The starting design is a 69-residue helical minibinder set against a JAB domain-containing protein from Mycobacteriales. Every structure here is predicted, and every verdict on binding comes from scoring those modelled interfaces, not from measurement.

Target sequence: MRIFSGRLKNPPIGIRVSRSASKRIHSAARLADPRETGGLLLGWWQDGSIVIDSVIVLADNGATGTSWTRYEDQAQERLDTVLDVNGDPYLGYVGDWHSHPAPVGASHTDLRSLTRSSKQYQHPLALVIRLSDGTLRPYVAKRGKLRPAYLASSADSTSEDL

Starting binder: RYEELREIFRRFEEAAARDEEAGFALVRQLLSGPMPPEDVEAKRELRERVREARSVEEVEEAFREILAE

Modelled complex:
């Protein structure tokens, strides 16, 4: 039976994180703890939803418990390498992720960076924050504006997997 | 047709007019994004042509040729 959701004016945007992407985020965050870590989200969008298929971990030797910096030239070089090796023509850059060693979601600065970056692209951009309790918190912006978002199929964020 | 790729081209031209290196960096970045299914092959070809380009003119030629089809 279909759900009566076709009349919502601003429906939340679904973000689907693959099991392997989720595992890589958690692994990287645990290894870096108590420092922040982060990187890039790779995937595609489908009918206005964002599918996160895989991630890139980008090291920041200057990262602290409260800061992580993306170095743009290094990020682009890593992105190009991964996209060339993978060969999947649908795969592309869909956003960023980073970890917080505290139970705190995206900061005002994080959200401003997301909205500013989203002005460069035609598709929505995602930001995924991994909280200290293992929760993945999604954010989405499109053309400079935040959109309501939810994380679909985030089984790895619980103690019960699969 | 190719609306998203045409916008990338427009953004490249604006950026390159101010700073050619910034223009190359921008187009490389924007062509790393996903595309609608109908644009995927054109994106793949543009990524290859832009990587090999040595000038603004070569990037412009790549976009004009591929988007004209």
């Amino acid at each position: 039976m279909r759900i009566f959701s076709g009349r919502l004016k601003n429906p939340p945007i679904g973000i689907r994180v693959s099991r392997s992407a989720s595992k890589r985020i958690h692994s990287a965050a645990r290894l870096a703890d108590p420092r922040e870590t982060g990187g890039l989200l790779l995937g595609w969008w489908q009918d206005g939803s964002i599918v996160i298929d895989s991630v890139i971990v980008l090291a920041d030797n200057g990262a602290t418990g409260t800061s992580w910096t993306r170095y743009e030239d290094q990020a682009q070089e890593r992105l190009d390498t991964v996209l060339d090796v993978n060969g999947d023509p649908y795969l592309g850059y869909v956003g960023d992720w980073h970890s917080h060693p505290a139970p705190v979601g995206a900061s005002h600065t994080d959200l401003r960076s997301l909205t500013r970056s989203s002005k460069q692209y035609q598709h929505p951009l995602a930001l995924v924050i991994r909280l200290s309790d293992g929760t993945l918190r999604p954010y989405v912006a499109k053309r400079g504006k935040l959109r309501p978002a939810y994380l679909a199929s985030s089984a790895d964020s619980t103690s019960e997997d699969l | 047709r190719y609306e998203e790729l045409r916008e990338i081209f427009r953004r490249f031209e604006e950026a390159a007019a101010r700073d050619e290196e910034a223009g190359f960096a921008l187009v490389r970045q924007l062509l790393s994004g996903p595309m609608p299914p109908e644009d995927v092959e054109a994106k793949r070809e543009l990524r290859e042509r832009v990587r090999e380009a040595r000038s603004v003119e070569e990037v412009e030629e790549a976009f004009r040729e591929i988007l004209a089809e």

The binder's second helix lies against the target, with Ser32 pairing backbone to backbone with target Tyr93 and Pro34, in the following loop, resting by target Trp44. Binder Arg28, Arg47 and Arg51 face an acidic target helix carrying Asp80 and Asp84. Binder Glu7, Arg11, Gln29 and Leu30 meet the target's Lys119 to Gln122 stretch, while Pro37 and Val40 lean on the target loop around Tyr90. All replacements are in the binder, and residues numbered above 69 belong to the target.

The first mutant puts aspartate in place of Ser32, which also hydrogen-bonds to target Gln76 and touches Leu79. Predicted affinity decreases. Aspartate keeps these contacts and reaches Leu83, but it sits close to target Asp80, so charge repulsion is the likely cost.

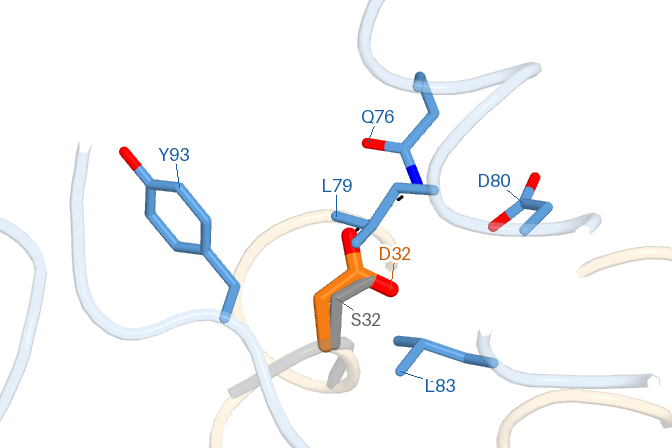
Aspartate in place of Ser32, with the old side chain gray, the new one orange and target Gln76, Leu79, Asp80, Leu83 and Tyr93 blue. Only one of the repeated predictions is pictured each time, with dashes for its possible hydrogen bonds; the discussion ignores those that don't recur across predictions.

Glutamine in place of Arg28 and valine in place of Arg51 alter residues that form salt bridges with target Asp80 and Asp84, respectively. The pair is predicted to destabilize the complex severely. The binder can no longer be placed reliably, plausibly because it has less positive charge to offer the acidic helix.

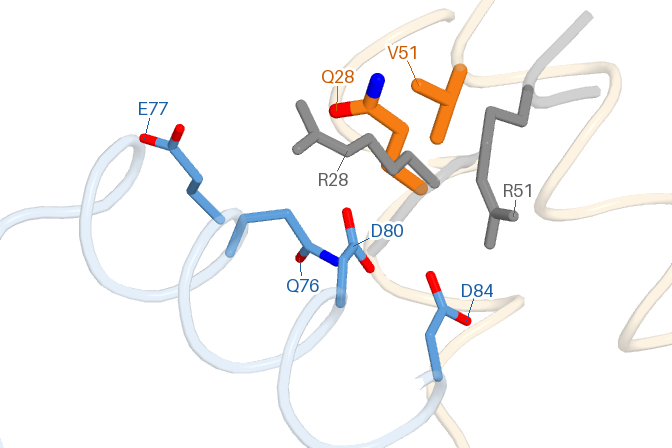
Glutamine in place of Arg28 and valine in place of Arg51, with target Gln76, Glu77, Asp80 and Asp84.

Next comes isoleucine in place of Leu30, which rests against target Gln120 and Tyr121, with glutamine in place of Arg51, a partner of Asp84. Predicted affinity is essentially unchanged, and the parent sequence stays. Ile30 retains only Gln120, Gln51 just grazes the aspartates, and binder Gln29 settles against Tyr121. The Arg51 salt bridge appears dispensable in this combination.

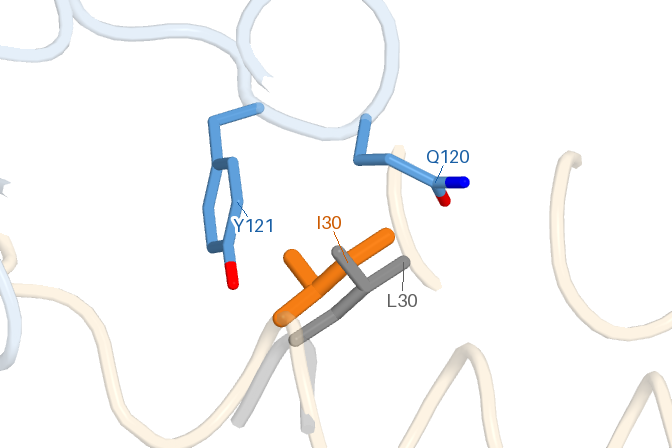
Isoleucine in place of Leu30, beside target Gln120 and Tyr121.

Lysine in place of Pro34 changes the loop residue nestled among target Trp44, Gly92, Val94 and His123. This is predicted to weaken binding greatly. No dependable bound arrangement emerges, suggesting that a long, charged side chain suits this largely nonpolar patch poorly.

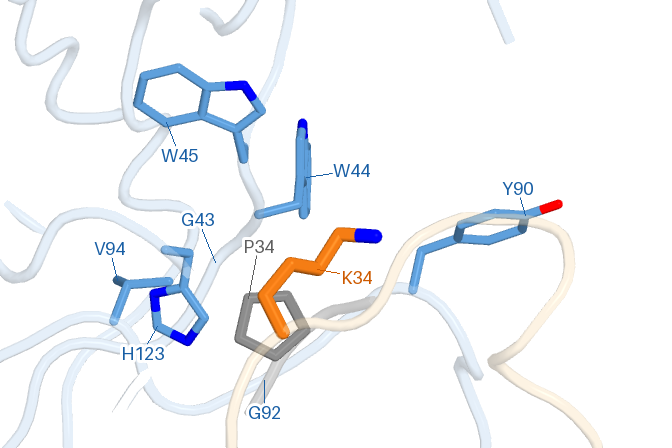
Lysine in place of Pro34, with target Trp44, Gly92, Val94 and His123.

Another mutant has aspartate in place of Arg28 and valine in place of Arg47. Both arginines pair with target Asp80, and Arg47 also contacts Asp84 and Leu83. Predicted affinity falls sharply, and the binder's position becomes uncertain. Lost salt bridges and a new negative charge facing the acidic helix probably contribute, though the two replacements cannot be separated.

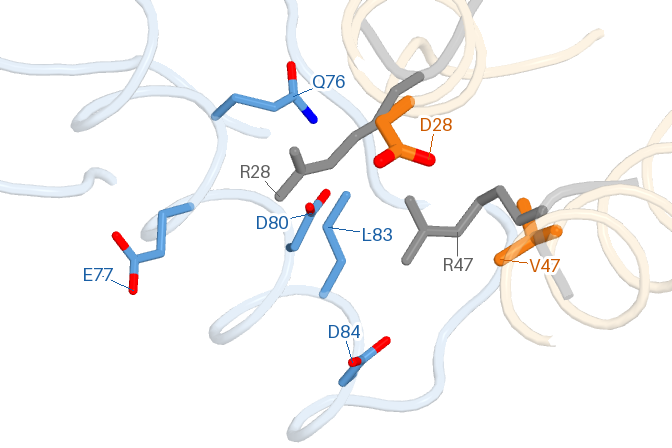
Aspartate in place of Arg28 and valine in place of Arg47, with target Glu77, Asp80, Leu83 and Asp84.

Asparagine in place of Gln29 shortens a second-helix side chain that hydrogen-bonds to target Tyr121. The replacement is predicted to weaken binding. Asn29 touches Gln120 and Tyr121 without a hydrogen bond, perhaps for lack of reach, and binder Ser32 loses contact with Leu79.

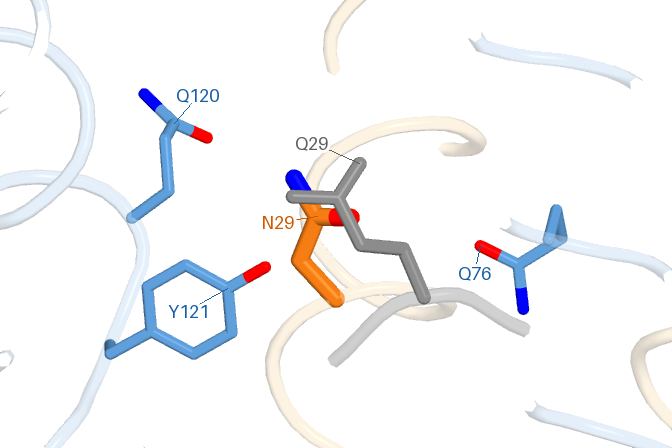
Asparagine in place of Gln29, near target Gln76, Gln120 and Tyr121.

Valine in place of Pro34 returns to the loop position against target Trp44, Gly92, Val94 and His123. Predicted affinity increases greatly, and this mutant becomes the parent sequence. Val34 keeps all those neighbours but Val94 and adds a backbone hydrogen bond to His123. Elsewhere, binder Arg28 gains a salt bridge with Glu77, while Leu30 leaves Tyr121. Valine probably works by supplying the backbone NH that proline lacks while staying compact and nonpolar, as lysine does not.

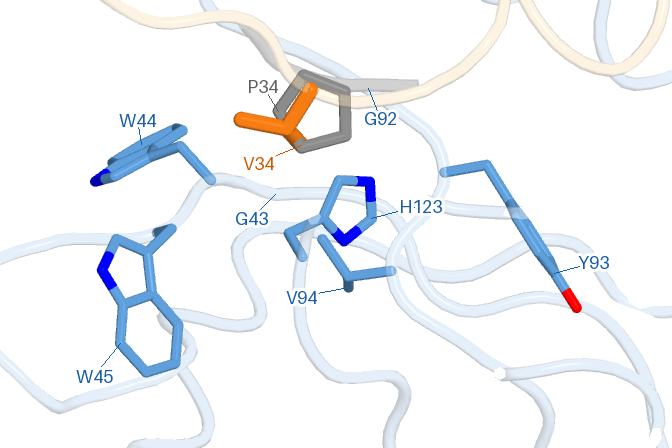
Valine in place of Pro34, among target Trp44, Gly92, Val94 and His123.

Glutamine in place of Arg11 is combined with arginine in place of Gln29. In the parent sequence, Arg11 on the first helix hydrogen-bonds to the backbone and side chain of target Gln120, and Gln29 to Tyr121. The pair is predicted to stabilize the complex, and both replacements are carried forward. Gln11 keeps the bond to the backbone, Arg29 bonds to Gln120, and binder Glu7 and Leu30 regain contact with Gln122 and Tyr121, respectively. A closer fit along this stretch may explain the gain, which cannot be assigned to either replacement alone.

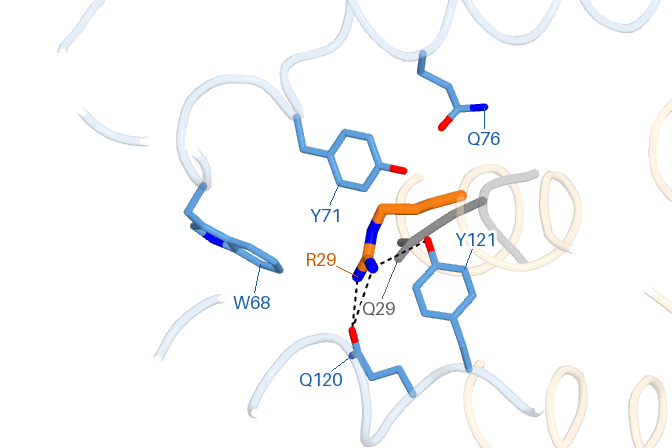
Arginine in place of Gln29, with target Gln76, Gln120 and Tyr121.

On the third helix, arginine goes in place of Lys43, which only brushes target Pro89, Leu91 and Gly92. Predicted affinity holds steady, so the parent sequence is retained. Arg43 hydrogen-bonds to the Leu91 backbone, a gain perhaps offset by restraining a flexible side chain.

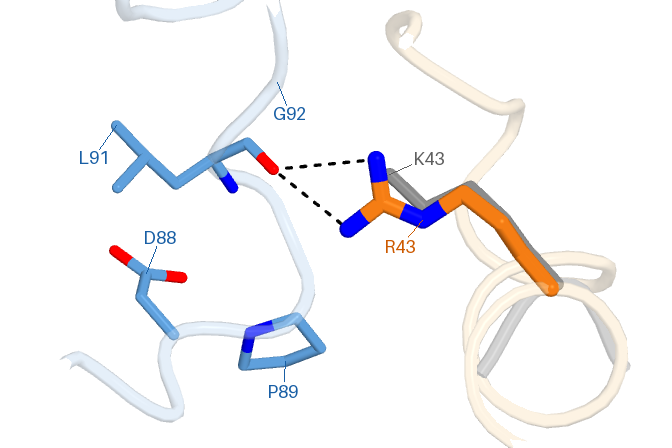
Arginine in place of Lys43, near target Asp88, Pro89, Leu91 and Gly92.

Glutamine in place of Glu48 neutralizes a third-helix residue with no lasting target contact. Little changes in predicted binding, and the replacement is not kept. Gln48 also stays clear of the target, although binder Arg51 now touches Asp80.

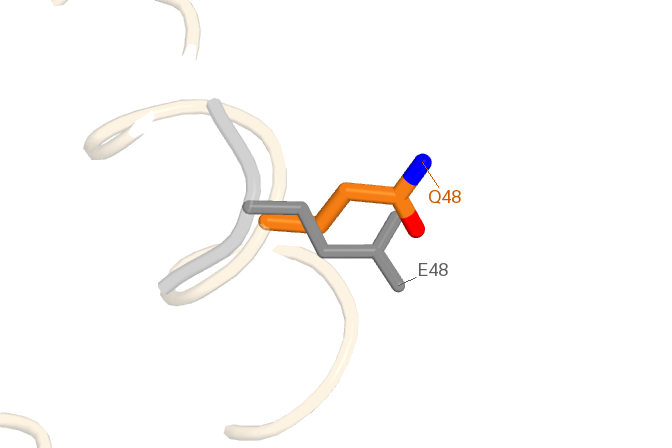
Glutamine in place of Glu48, with no target residue near enough to show.

Methionine in place of Gln11 comes with tyrosine in place of Arg28. Gln11 bonds to the target's Gln120 backbone, while Arg28 contacts Gln76 and bridges Glu77 and Asp80. The mutant is predicted to destabilize the complex greatly. Its docking is too uncertain to read contacts from. Losing the arginine's charge is a plausible cause, but methionine's inability to make glutamine's hydrogen bond may also matter.

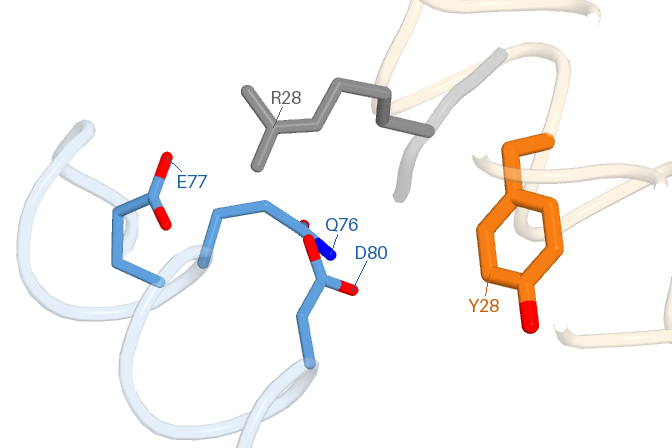
Tyrosine in place of Arg28, overlaid on the parent's pose beside target Gln76, Glu77 and Asp80.

Arginine in place of Ala25 lengthens a second-helix residue that has no regular partner on the target. Predicted affinity is about the same, and alanine stays. Arg25 only skims target Asp73, apparently too lightly for the opposite charges to help.

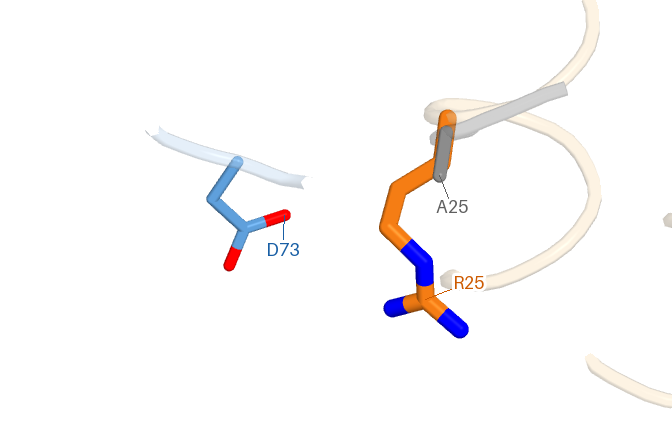
Arginine in place of Ala25, near target Asp73.

Arginine in place of Lys43 is next paired with valine in place of Arg44. Lys43 lies at the fringe of the target's Pro89 loop, and Arg44 makes no consistent contact. The complex is predicted to be about as stable as before, and neither replacement is adopted. Arg43 bonds to the Pro89 and Leu91 backbones and Val44 touches Pro89, so the added contacts do not explain the flat result.

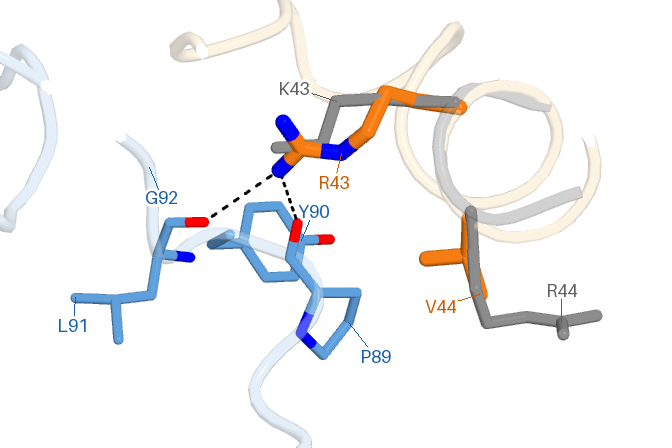
Arginine in place of Lys43 and valine in place of Arg44, along target Pro89 to Gly92.

The following mutant has tyrosine in place of Glu4, a first-helix neighbour of target Gln122, and alanine in place of Val40, which lies on Pro89 and Tyr90. Predicted binding hardly shifts, leaving the parent sequence as it is. Tyr4 adds hydrogen bonding to Gln122, Ala40 keeps valine's partners, and binder Glu41 and Lys43 bond to Tyr90 and Pro89, respectively. These gains may be minor, or balanced by alanine's smaller surface.

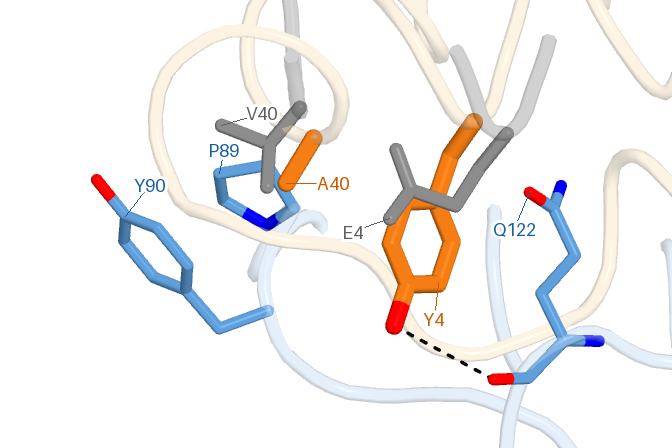
Alanine in place of Val40 and tyrosine in place of Glu4, with target Pro89, Tyr90 and Gln122.

Tyrosine in place of Glu4, beside target Gln122, is then joined by valine in place of Ile66, on the fourth helix outside the interface. Predicted affinity stays level, and neither is kept. Tyr4 again touches Gln122 and bonds to its backbone, which suggests that extra contact here is worth little.

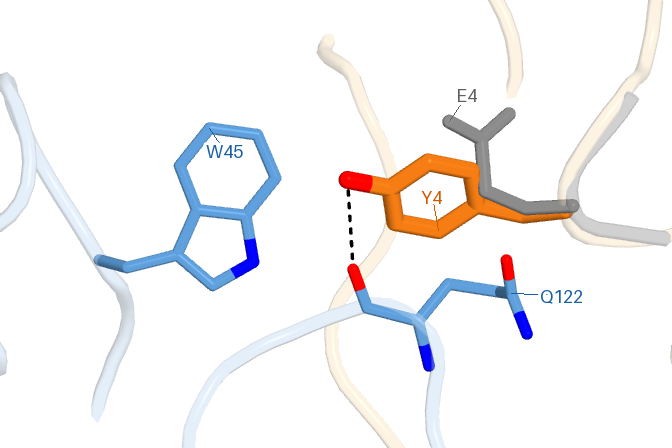
Tyrosine in place of Glu4, with target Trp45 and Gln122.

Glutamine in place of Glu13 removes a first-helix charge that does not engage the target. The replacement is roughly neutral for predicted binding and is set aside. Gln13 finds no partner either, which probably accounts for this.

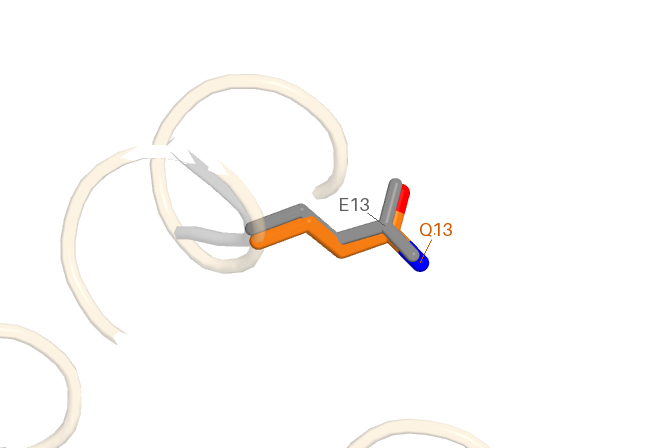
Glutamine in place of Glu13, with no target residue within drawing range.

Arginine in place of Glu7, which touches target Gln122, accompanies alanine in place of Arg51, which pairs with Asp84. Together they are predicted to weaken binding. Arg7 bonds to the Gln120 backbone as binder Gln11 loses that bond, and Ala51 falls short of the target. The mutant seems to trade one hydrogen bond for another while giving up a salt bridge. Since an earlier mutant tolerates glutamine at position 51, that bridge may not be the whole explanation.

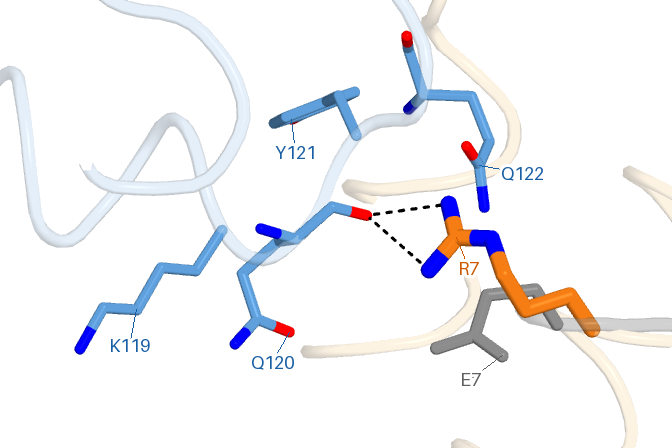
Arginine in place of Glu7, along target Lys119 to Gln122.

Proline in place of Arg29 is tried with phenylalanine in place of Val34. Arg29 hydrogen-bonds to target Gln120, and Val34 sits against Trp44, Gly92 and His123. Predicted affinity decreases steeply. Pro29 gives up Gln120 for contact with Gln76 and a backbone bond to Tyr121, while Phe34 exchanges Gly92 for target Trp45 and keeps the His123 bond. Proline may strain the second helix, or the aromatic ring may be too bulky for the site.

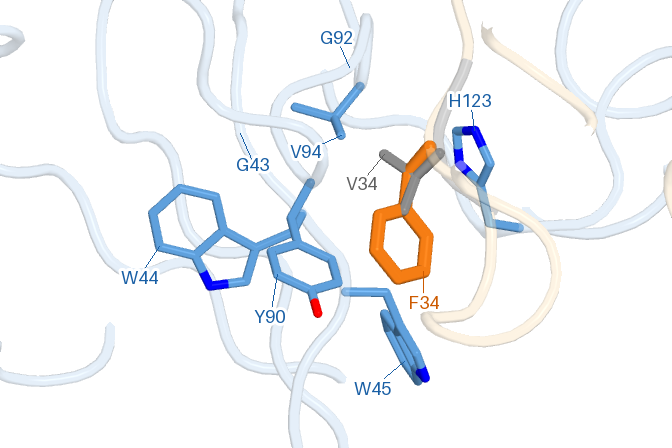
Phenylalanine in place of Val34, among target Trp44, Trp45, Gly92 and His123.

The best design overall has glutamine in place of Arg11, arginine in place of Gln29 and valine in place of Pro34. Its interface is modelled with confidence, and its predicted affinity is far above that of the start.

Final binder: RYEELREIFRQFEEAAARDEEAGFALVRRLLSGVMPPEDVEAKRELRERVREARSVEEVEEAFREILAE

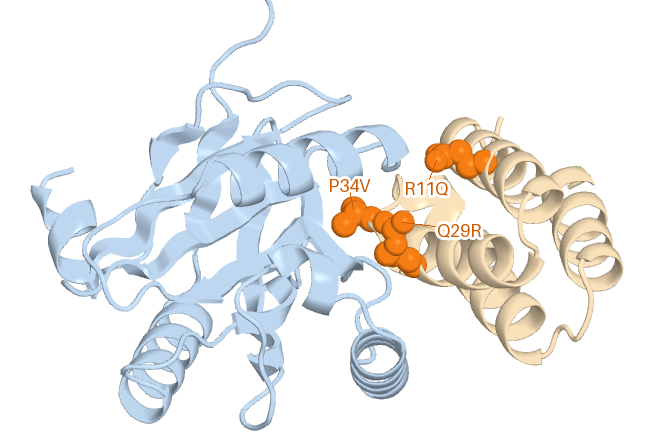
The whole final complex, with the target pale blue, the binder pale orange and the side chains that differ from the start as orange spheres.

The predictions favor a compact nonpolar residue at binder position 34, touching target Trp44 with its backbone free to bond to His123. Along the acidic target helix they favor a small, neutral serine at 32 and arginines at 28 and 47, with weaker support for arginine at 51, although these arginines are replaced only in double mutants. Around target Gln120 they favor long hydrogen-bonding side chains, Gln11 together with Arg29, beside a nonpolar residue at 30. Extra contacts from positions 4, 25, 43 and 44 bring no clear predicted benefit. The models argue against negative charge near target Asp80, stripping arginines from that face, lysine at 34, asparagine at 29, and proline at 29 combined with phenylalanine at 34.